Student: An asparagine near the N terminus of our target, the nitrogen fixation protein NifT from Gammaproteobacteria, meets both chains of an antibody Fv.

The target sequence is: MPNVMIRVKDDGGLLFYIAKKDQEDEIASVEKDTDSEWGGKVELTDGSSYYIDPISPRPSFPTTLRFKRAE

The starting Fv is: VH: QVHLVQSGAEVKEPGSSVTVSCKASGGDFKSTVISWVRQAPGQGLEWMGGINLFLRATTSAQRFQGRVTFTADESTTTVYMDLSSLRSDDTAVYYCARVEYLPTASSPDDDTPLLVSWGQGTLVTVSS VL: EIVMTQSPATLSLSSGERATLSCRASRSDDGYFAWYQQKPGQAPRLLIYDVSVLQTGFSARFAGSGSGTEFTLTISSLQSEDSAIYYCQQADINPIYTFGQGTKVEIK

A model of the two together, with the target as the first chain:
Amino acid sequence: MPNVMIRVKDDGGLLFYIAKKDQEDEIASVEKDTDSEWGGKVELTDGSSYYIDPISPRPSFPTTLRFKRAE
Amino acid sequence: QVHLVQSGAEVKEPGSSVTVSCKASGGDFKSTVISWVRQAPGQGLEWMGGINLFLRATTSAQRFQGRVTFTADESTTTVYMDLSSLRSDDTAVYYCARVEYLPTASSPDDDTPLLVSWGQGTLVTVSS
Amino acid sequence: EIVMTQSPATLSLSSGERATLSCRASRSDDGYFAWYQQKPGQAPRLLIYDVSVLQTGFSARFAGSGSGTEFTLTISSLQSEDSAIYYCQQADINPIYTFGQGTKVEIK
């Protein structure tokens, strides 16, 4: 379960960075993406997936969150 | 093989400000996370806050909010700590340290943020 | 806010004795726990992280243990080079770091 740094890009999208791996990607989709709840399955633009238990309310970005690797 | 080199010792008057620099070499500066820790003479370690260059965000310990500012200059790979409204109990050695995310024993995918590489320290003396 | 309390303040032992240093956290949470060693005139060094993982460059005489709010650092056979101040530390995800006040270990 890596610590993942997430920040907002200039166009409003989200960057997804795992410092231990020096791995940066963009978030393509988030399963639950509302003001009251954020998370579930998170898909990156390279096709990989991660999971975080949904957070209520939606987190303020930038922030660091713990994710699980999804299958 | 991250190396952190700090600026030299300072002697300051009460009410003034100080800037301590911390030049980083090795590693990728754009994703560097730096914490600042101070130690008054004969006292323990006190975390002050830090800067996350990937997130472009700073965090300050509650007792320093309003007095401490963290900045960076990418062209010189240097981070700065500015402490204002100095008083005699701000006399301390100020350290910068780079946060590293090391794997835990339980899983190769788990990590923990640690202060691994430290600068040599900068003595700031505030006259009484 | 979490408070880390170390005991004893000073531990004076003969060479070869077993040293036991204690650290208590004011609450239990999902934080990260580590020990640091600091010798006079030097920056601290990371000694143990994740409660019990020994950092490279340190002797296997150092061992960490604990859970919840209680953590222990042991030195199985104290050597002169182990004279230092030892700090426990907790971090959260941000990270925000909190140090204990330190335990000074010295050889009689």

How should I read the mutants?

Tutor: Every structure and binding effect here is computed, not measured. H: and L: mark the antibody's heavy and light chains, target residues have no prefix, and numbering is sequential along each chain. Each mutant is built on the best design so far, the template.

Student: Which better describes H:D111Q, a stronger binder than the template or a weaker one?

Tutor: A far weaker one, by prediction. In CDR-H3, H:Asp111 hydrogen-bonds to both the backbone and side chain of Asn3. Glutamine loses the bond between the side chains, and neighboring packing suffers. Aspartate's short reach, or its charge near Lys20, probably matters.

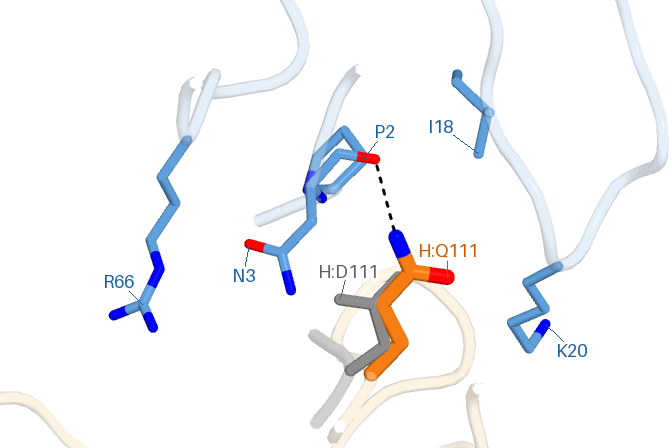
H:D111Q near Asn3 and Lys20, with the old side chain gray, the new one orange and target residues blue. Throughout, dashed lines are the polar contacts of just the one model drawn; a bond that most other predictions lack is treated as absent in the text.

Student: Would H:D111E/L:Y32H tighten or loosen the grip?

Tutor: Loosen it greatly, in the model. Glutamate keeps the charge but loses the hydrogen bonds to Asn3. In CDR-L1, histidine gives up the tyrosine's bonds to Asn3 and Arg66. Either mutation could be responsible.

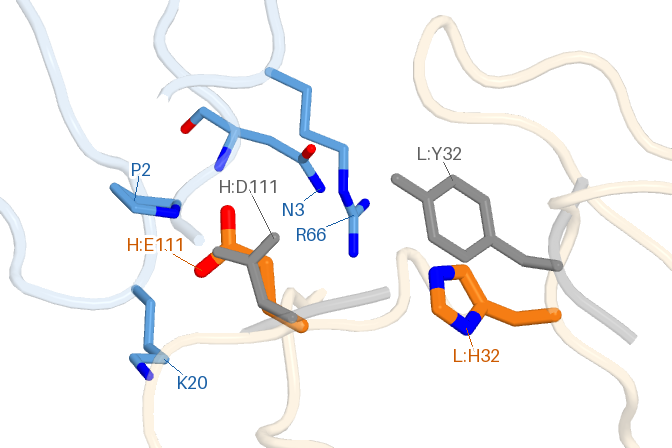
H:D111E/L:Y32H with target residues Asn3, Lys20 and Arg66.

Student: What is your best estimate: does H:D110N strengthen, weaken or preserve binding?

Tutor: Weakens, by this estimate. This CDR-H3 residue keeps its hydrogen bond to the Met1 backbone and even gains packing there, so the contacts don't explain the decline. Losing a negative charge near the target's amino terminus might.

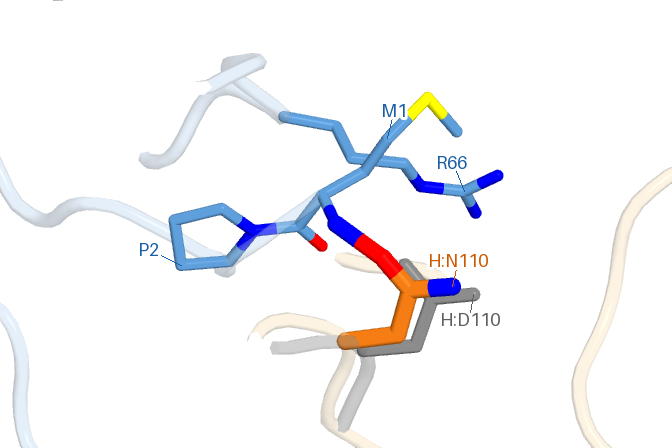
H:D110N beside Met1, Pro2 and Arg66.

Student: Does H:L55A bind more tightly than the template?

Tutor: No; predicted binding is far weaker. H:Leu55 in CDR-H2 nestles against Met5, Ile6, Pro62 and Thr63. The alanine mutant cannot be placed reliably on the target, but a methyl group is presumably too small to cover this largely nonpolar patch.

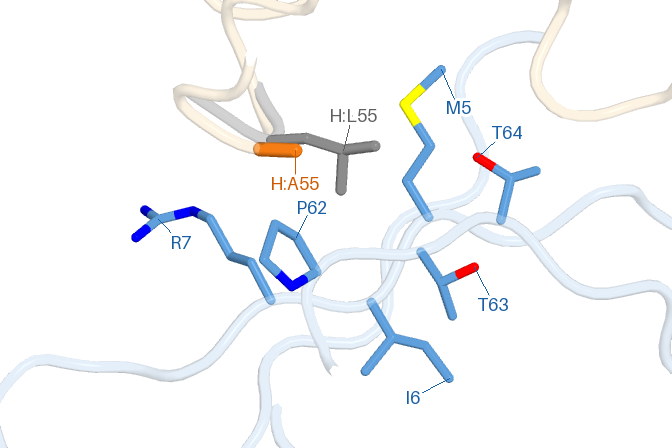
H:L55A with Met5, Ile6, Pro62 and Thr63.

Student: I'm tempted to drop H:D28N. Would I miss a better binder?

Tutor: Yes, keep it; it is predicted to bind better. H:Asp28 in CDR-H1 sits close to Asp22, another negative charge. Neutral asparagine only grazes that residue, which likely relieves the repulsion. This becomes the template.

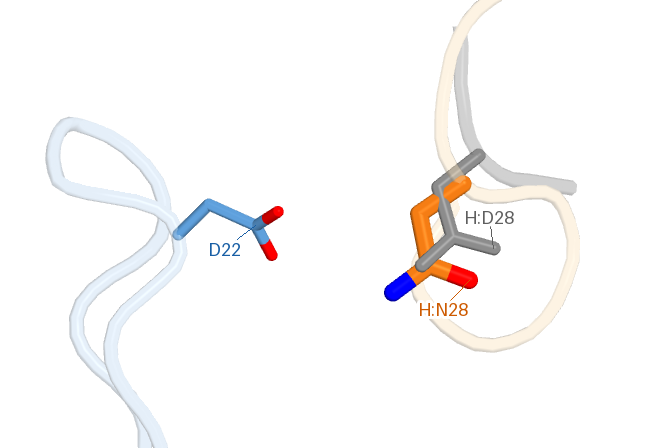
H:D28N opposite the target's Asp22.

Student: Is H:D109M/H:D110E a stronger binder or a weaker one?

Tutor: A weaker one, as computed. In this template H:Asp109 makes only glancing contacts, while H:Asp110 rests against Met1. Methionine's backbone bonds to Lys20, but glutamate scarcely reaches Met1. The cost may lie in that lost packing or in the loop's reduced negative charge.

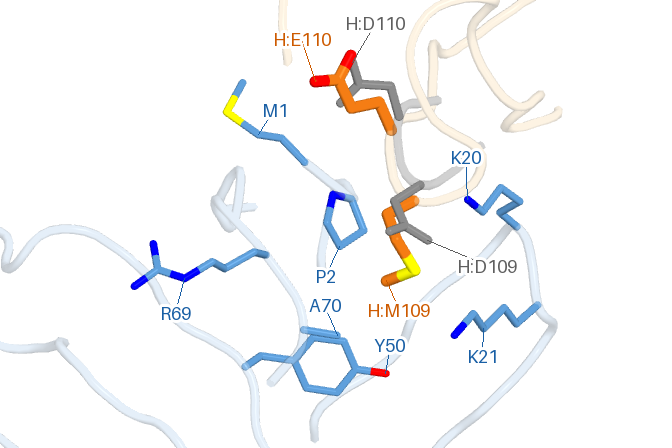
H:D109M/H:D110E near Met1, Lys20, Lys21 and Arg69.

Student: Would H:P103S/L:I93N tighten or loosen the hold?

Tutor: Tighten it, the prediction says, and both mutations join the template. In CDR-H3, serine replaces proline's packing against Lys20 with a hydrogen bond. In CDR-L3, asparagine trades isoleucine's contacts with Asn3, Thr64, Leu65 and Arg66 for a bond to the Thr64 backbone. H:Asp109 also gains a salt bridge to Lys21, and the L:Asp30 backbone bonds to Arg66. Polar partners seem welcome here, though neither mutation can be credited alone.

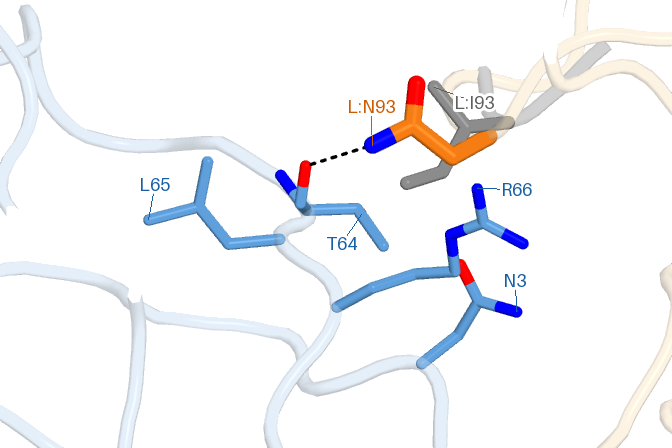
L:I93N alongside Asn3, Thr64, Leu65 and Arg66.

Student: Would you expect L:V53I to strengthen, weaken or preserve binding?

Tutor: Preserve it, by this estimate. Neither side chain at this CDR-L2 position makes lasting contact with the target, and the template keeps valine.

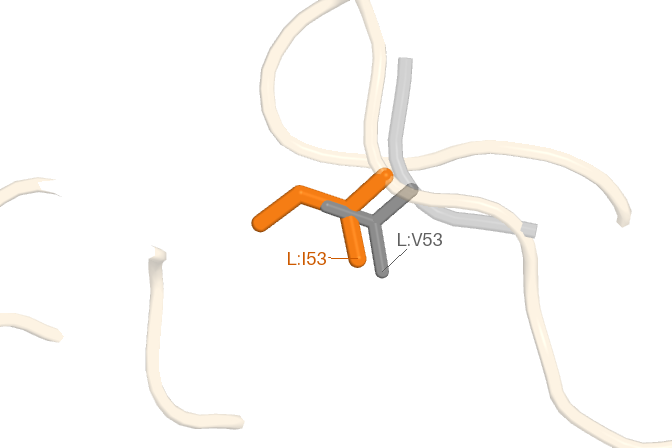
L:V53I, with no target residue near enough to draw.

Student: Does H:F54I/L:Y32K bind more tightly?

Tutor: No; modelled binding is much weaker. H:Phe54 in CDR-H2 lies across Met5, Arg7, Leu15 and Tyr17. Isoleucine keeps the backbone bond to Arg7 but packs only against Met5 and Tyr17. Lysine loses L:Tyr32's bonds to Asn3 and Arg66, and that arginine may repel it. Both rings go together, so the blame can't be divided.

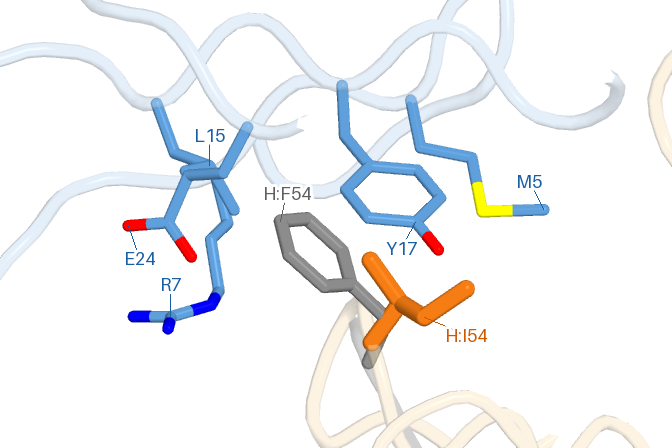
H:F54I among Met5, Arg7, Leu15, Tyr17 and Glu24.

Student: If I drop H:L55I, do I miss a better binder?

Tutor: No, drop it; predicted binding declines sharply. Isoleucine still meets Met5, Pro62 and Thr63 but misses Ile6, and H:Asp111 loses its backbone bond to Asn3. A new salt bridge from L:Asp30 to Arg66 doesn't make up for it. Leucine and isoleucine are isomers, so shape appears decisive.

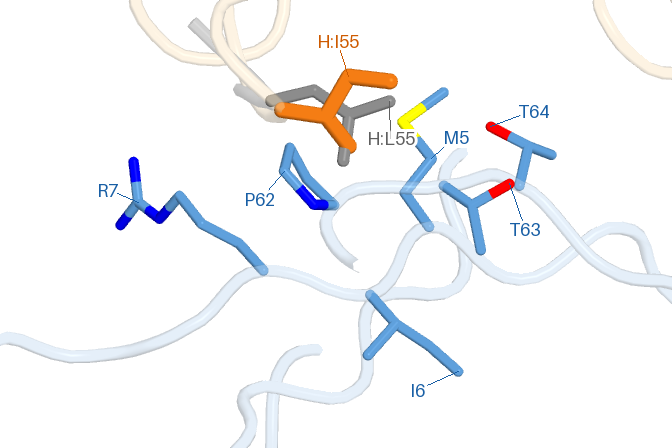
H:L55I facing Met5, Ile6, Pro62 and Thr63.

Student: Which describes H:L55V/L:Y32N, stronger or weaker?

Tutor: Far weaker, in the model. Valine loses Ile6 and Thr63, and asparagine holds neither Asn3 nor Arg66. Contacts appear elsewhere, but both replacements seem too short for their own sites.

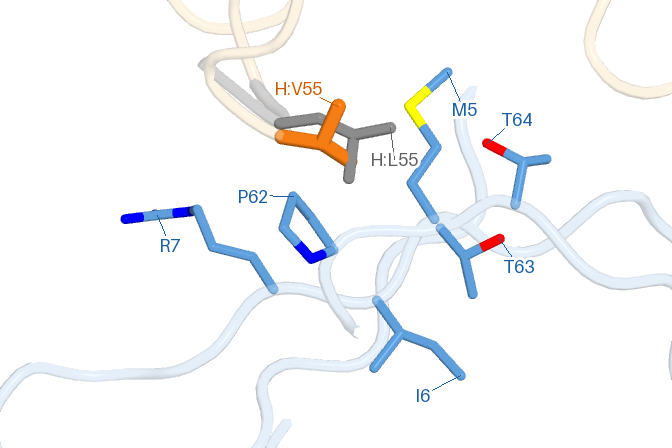
H:L55V near Met5, Ile6, Pro62 and Thr63.

Student: Would H:L53F tighten or loosen the grip?

Tutor: Tighten it, by prediction, making this the new template. Neither residue at this CDR-H2 position steadily touches the target, so the effect looks indirect. H:Asn28 gains a hydrogen bond to Asp22 and H:Lys30 settles against Tyr17 and Glu24, while H:Ser31 loses its bond to Tyr17. The larger ring may reposition neighboring CDR-H1.

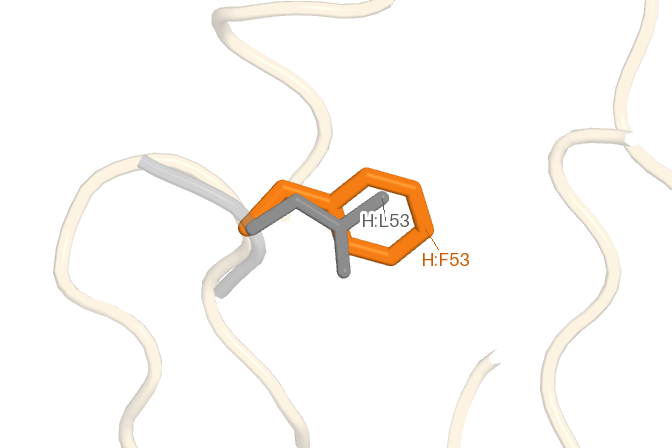
H:L53F, with no target residue within drawing range.

Student: What is your estimate for H:N52Q/H:L55T: does it strengthen, weaken or preserve binding?

Tutor: Weakens it greatly, by this estimate. In CDR-H2, glutamine keeps asparagine's contact with Met5 and adds a hydrogen bond to Thr64, but threonine retains only Pro62 from leucine's patch. The earlier H:Leu55 mutants make threonine the likelier cause, without proving it.

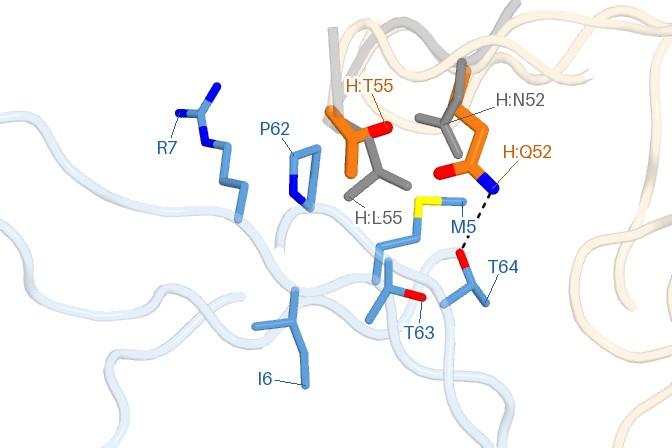
H:N52Q/H:L55T with Met5, Pro62, Thr63 and Thr64.

Student: Does H:D109Q bind more tightly than the template?

Tutor: No, computed binding is essentially unchanged. The salt bridge to Lys21 gives way to packing against Arg69, so the bridge may be worth little, or the new contact may offset it. Aspartate stays.

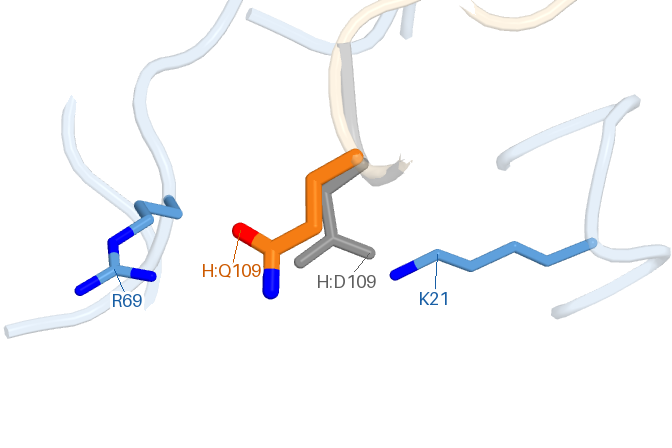
H:D109Q with Lys21 and Arg69.

Student: Suppose I leave H:Y101S off the panel. Am I missing a better binder?

Tutor: No, leave it off; expected binding falls steeply. H:Tyr101 in CDR-H3 spans Asn3, Met5, Ala19 and Lys20, whereas serine merely brushes Lys20. Removing the broad ring probably leaves a gap in the middle of the interface.

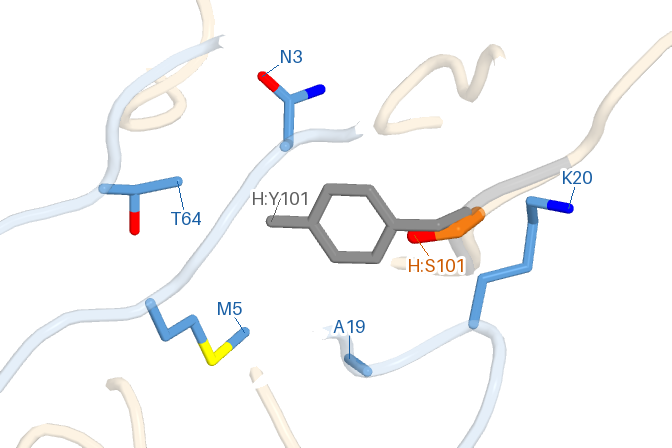
H:Y101S against Asn3, Met5, Ala19 and Lys20.

Student: Is H:F54L/H:L55F stronger or weaker than the template?

Tutor: Much weaker, as modelled. H:Leu54 lacks the ring's packing against Arg7 and Glu24, while H:Phe55 picks up Arg7 but loses Ile6. H:Lys30 also lets go of Tyr17 and Glu24. The swap preserves composition, suggesting that each patch needs its own shape.

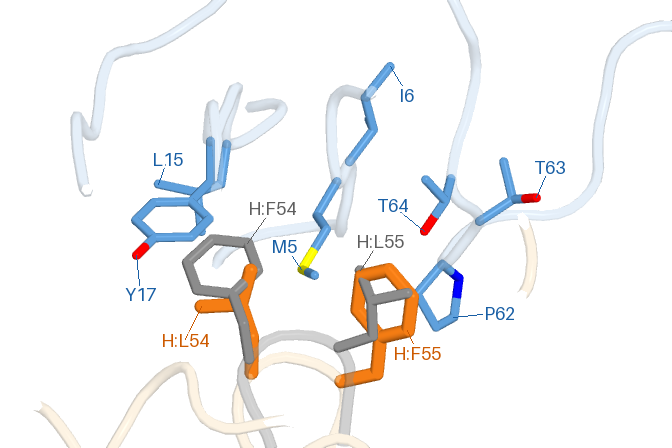
H:F54L/H:L55F near Met5, Ile6, Leu15, Tyr17 and Pro62.

Student: Would H:S31A tighten or loosen the hold?

Tutor: Neither, likely; the prediction is about level. Alanine sits against Tyr17 and Ala19 just as this CDR-H1 serine does, and H:Asn28 gains a bond to Tyr17. The hydroxyl seems dispensable in this template, though serine is retained.

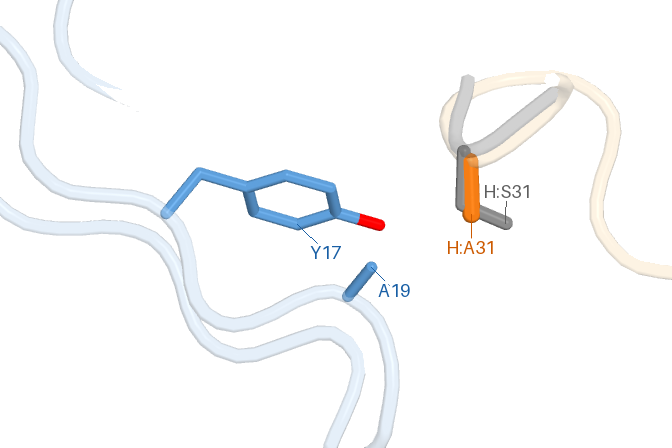
H:S31A beside Tyr17 and Ala19.

Student: And does H:S31T strengthen, weaken or preserve binding?

Tutor: Weakens, by this estimate. Threonine also touches Tyr17 and Ala19, but H:Phe54 loses contact with Glu24. The branched side chain may crowd a spot where serine and alanine both fit.

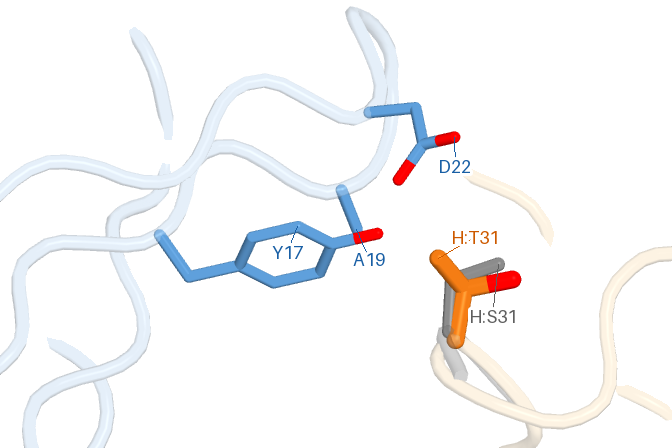
H:S31T beside Tyr17, Ala19 and Asp22.

Student: Which design comes out best overall?

Tutor: The one carrying H:D28N/H:L53F/H:P103S/L:I93N. It is predicted to bind far better than the start, and its interface is modelled with confidence.

Its sequence is: VH: QVHLVQSGAEVKEPGSSVTVSCKASGGNFKSTVISWVRQAPGQGLEWMGGINFFLRATTSAQRFQGRVTFTADESTTTVYMDLSSLRSDDTAVYYCARVEYLSTASSPDDDTPLLVSWGQGTLVTVSS VL: EIVMTQSPATLSLSSGERATLSCRASRSDDGYFAWYQQKPGQAPRLLIYDVSVLQTGFSARFAGSGSGTEFTLTISSLQSEDSAIYYCQQADNNPIYTFGQGTKVEIK

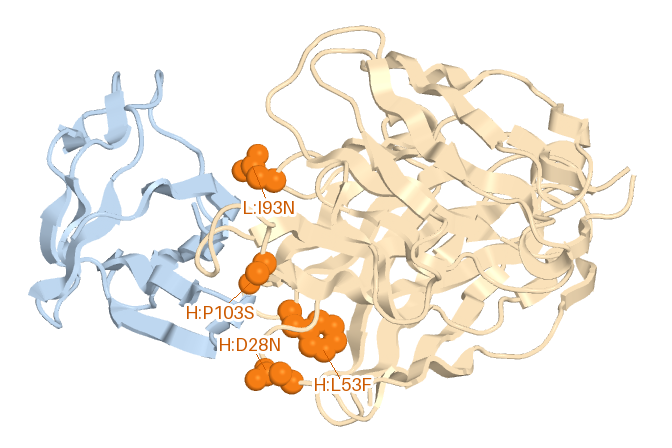
The whole final complex, with the target pale blue, the binder pale orange and side chains that differ from the start as orange spheres.

Student: So what does this target want from a binder?

Tutor: The predictions favor closely fitted packing around Met5: leucine at H:55, reaching Ile6, a broad tyrosine ring at H:101, and probably phenylalanine at H:54. Around Asn3 they favor well-placed hydrogen bonds, from aspartate at H:111 and probably tyrosine at L:32, which also holds Arg66. The evidence for H:54 and L:32 comes only from paired mutations.

At the edges, they favor neutral asparagine at H:28 facing Asp22, aspartate at H:110 by Met1, and a small residue at H:31. Serine at H:103 and asparagine at L:93 help as a pair, and phenylalanine at H:53 seems to help indirectly, while H:109 tolerates glutamine. They argue against putting an acid beside Asp22, lengthening H:111, branching H:31, removing the contacting aromatic rings, or replacing H:Leu55, even with isoleucine.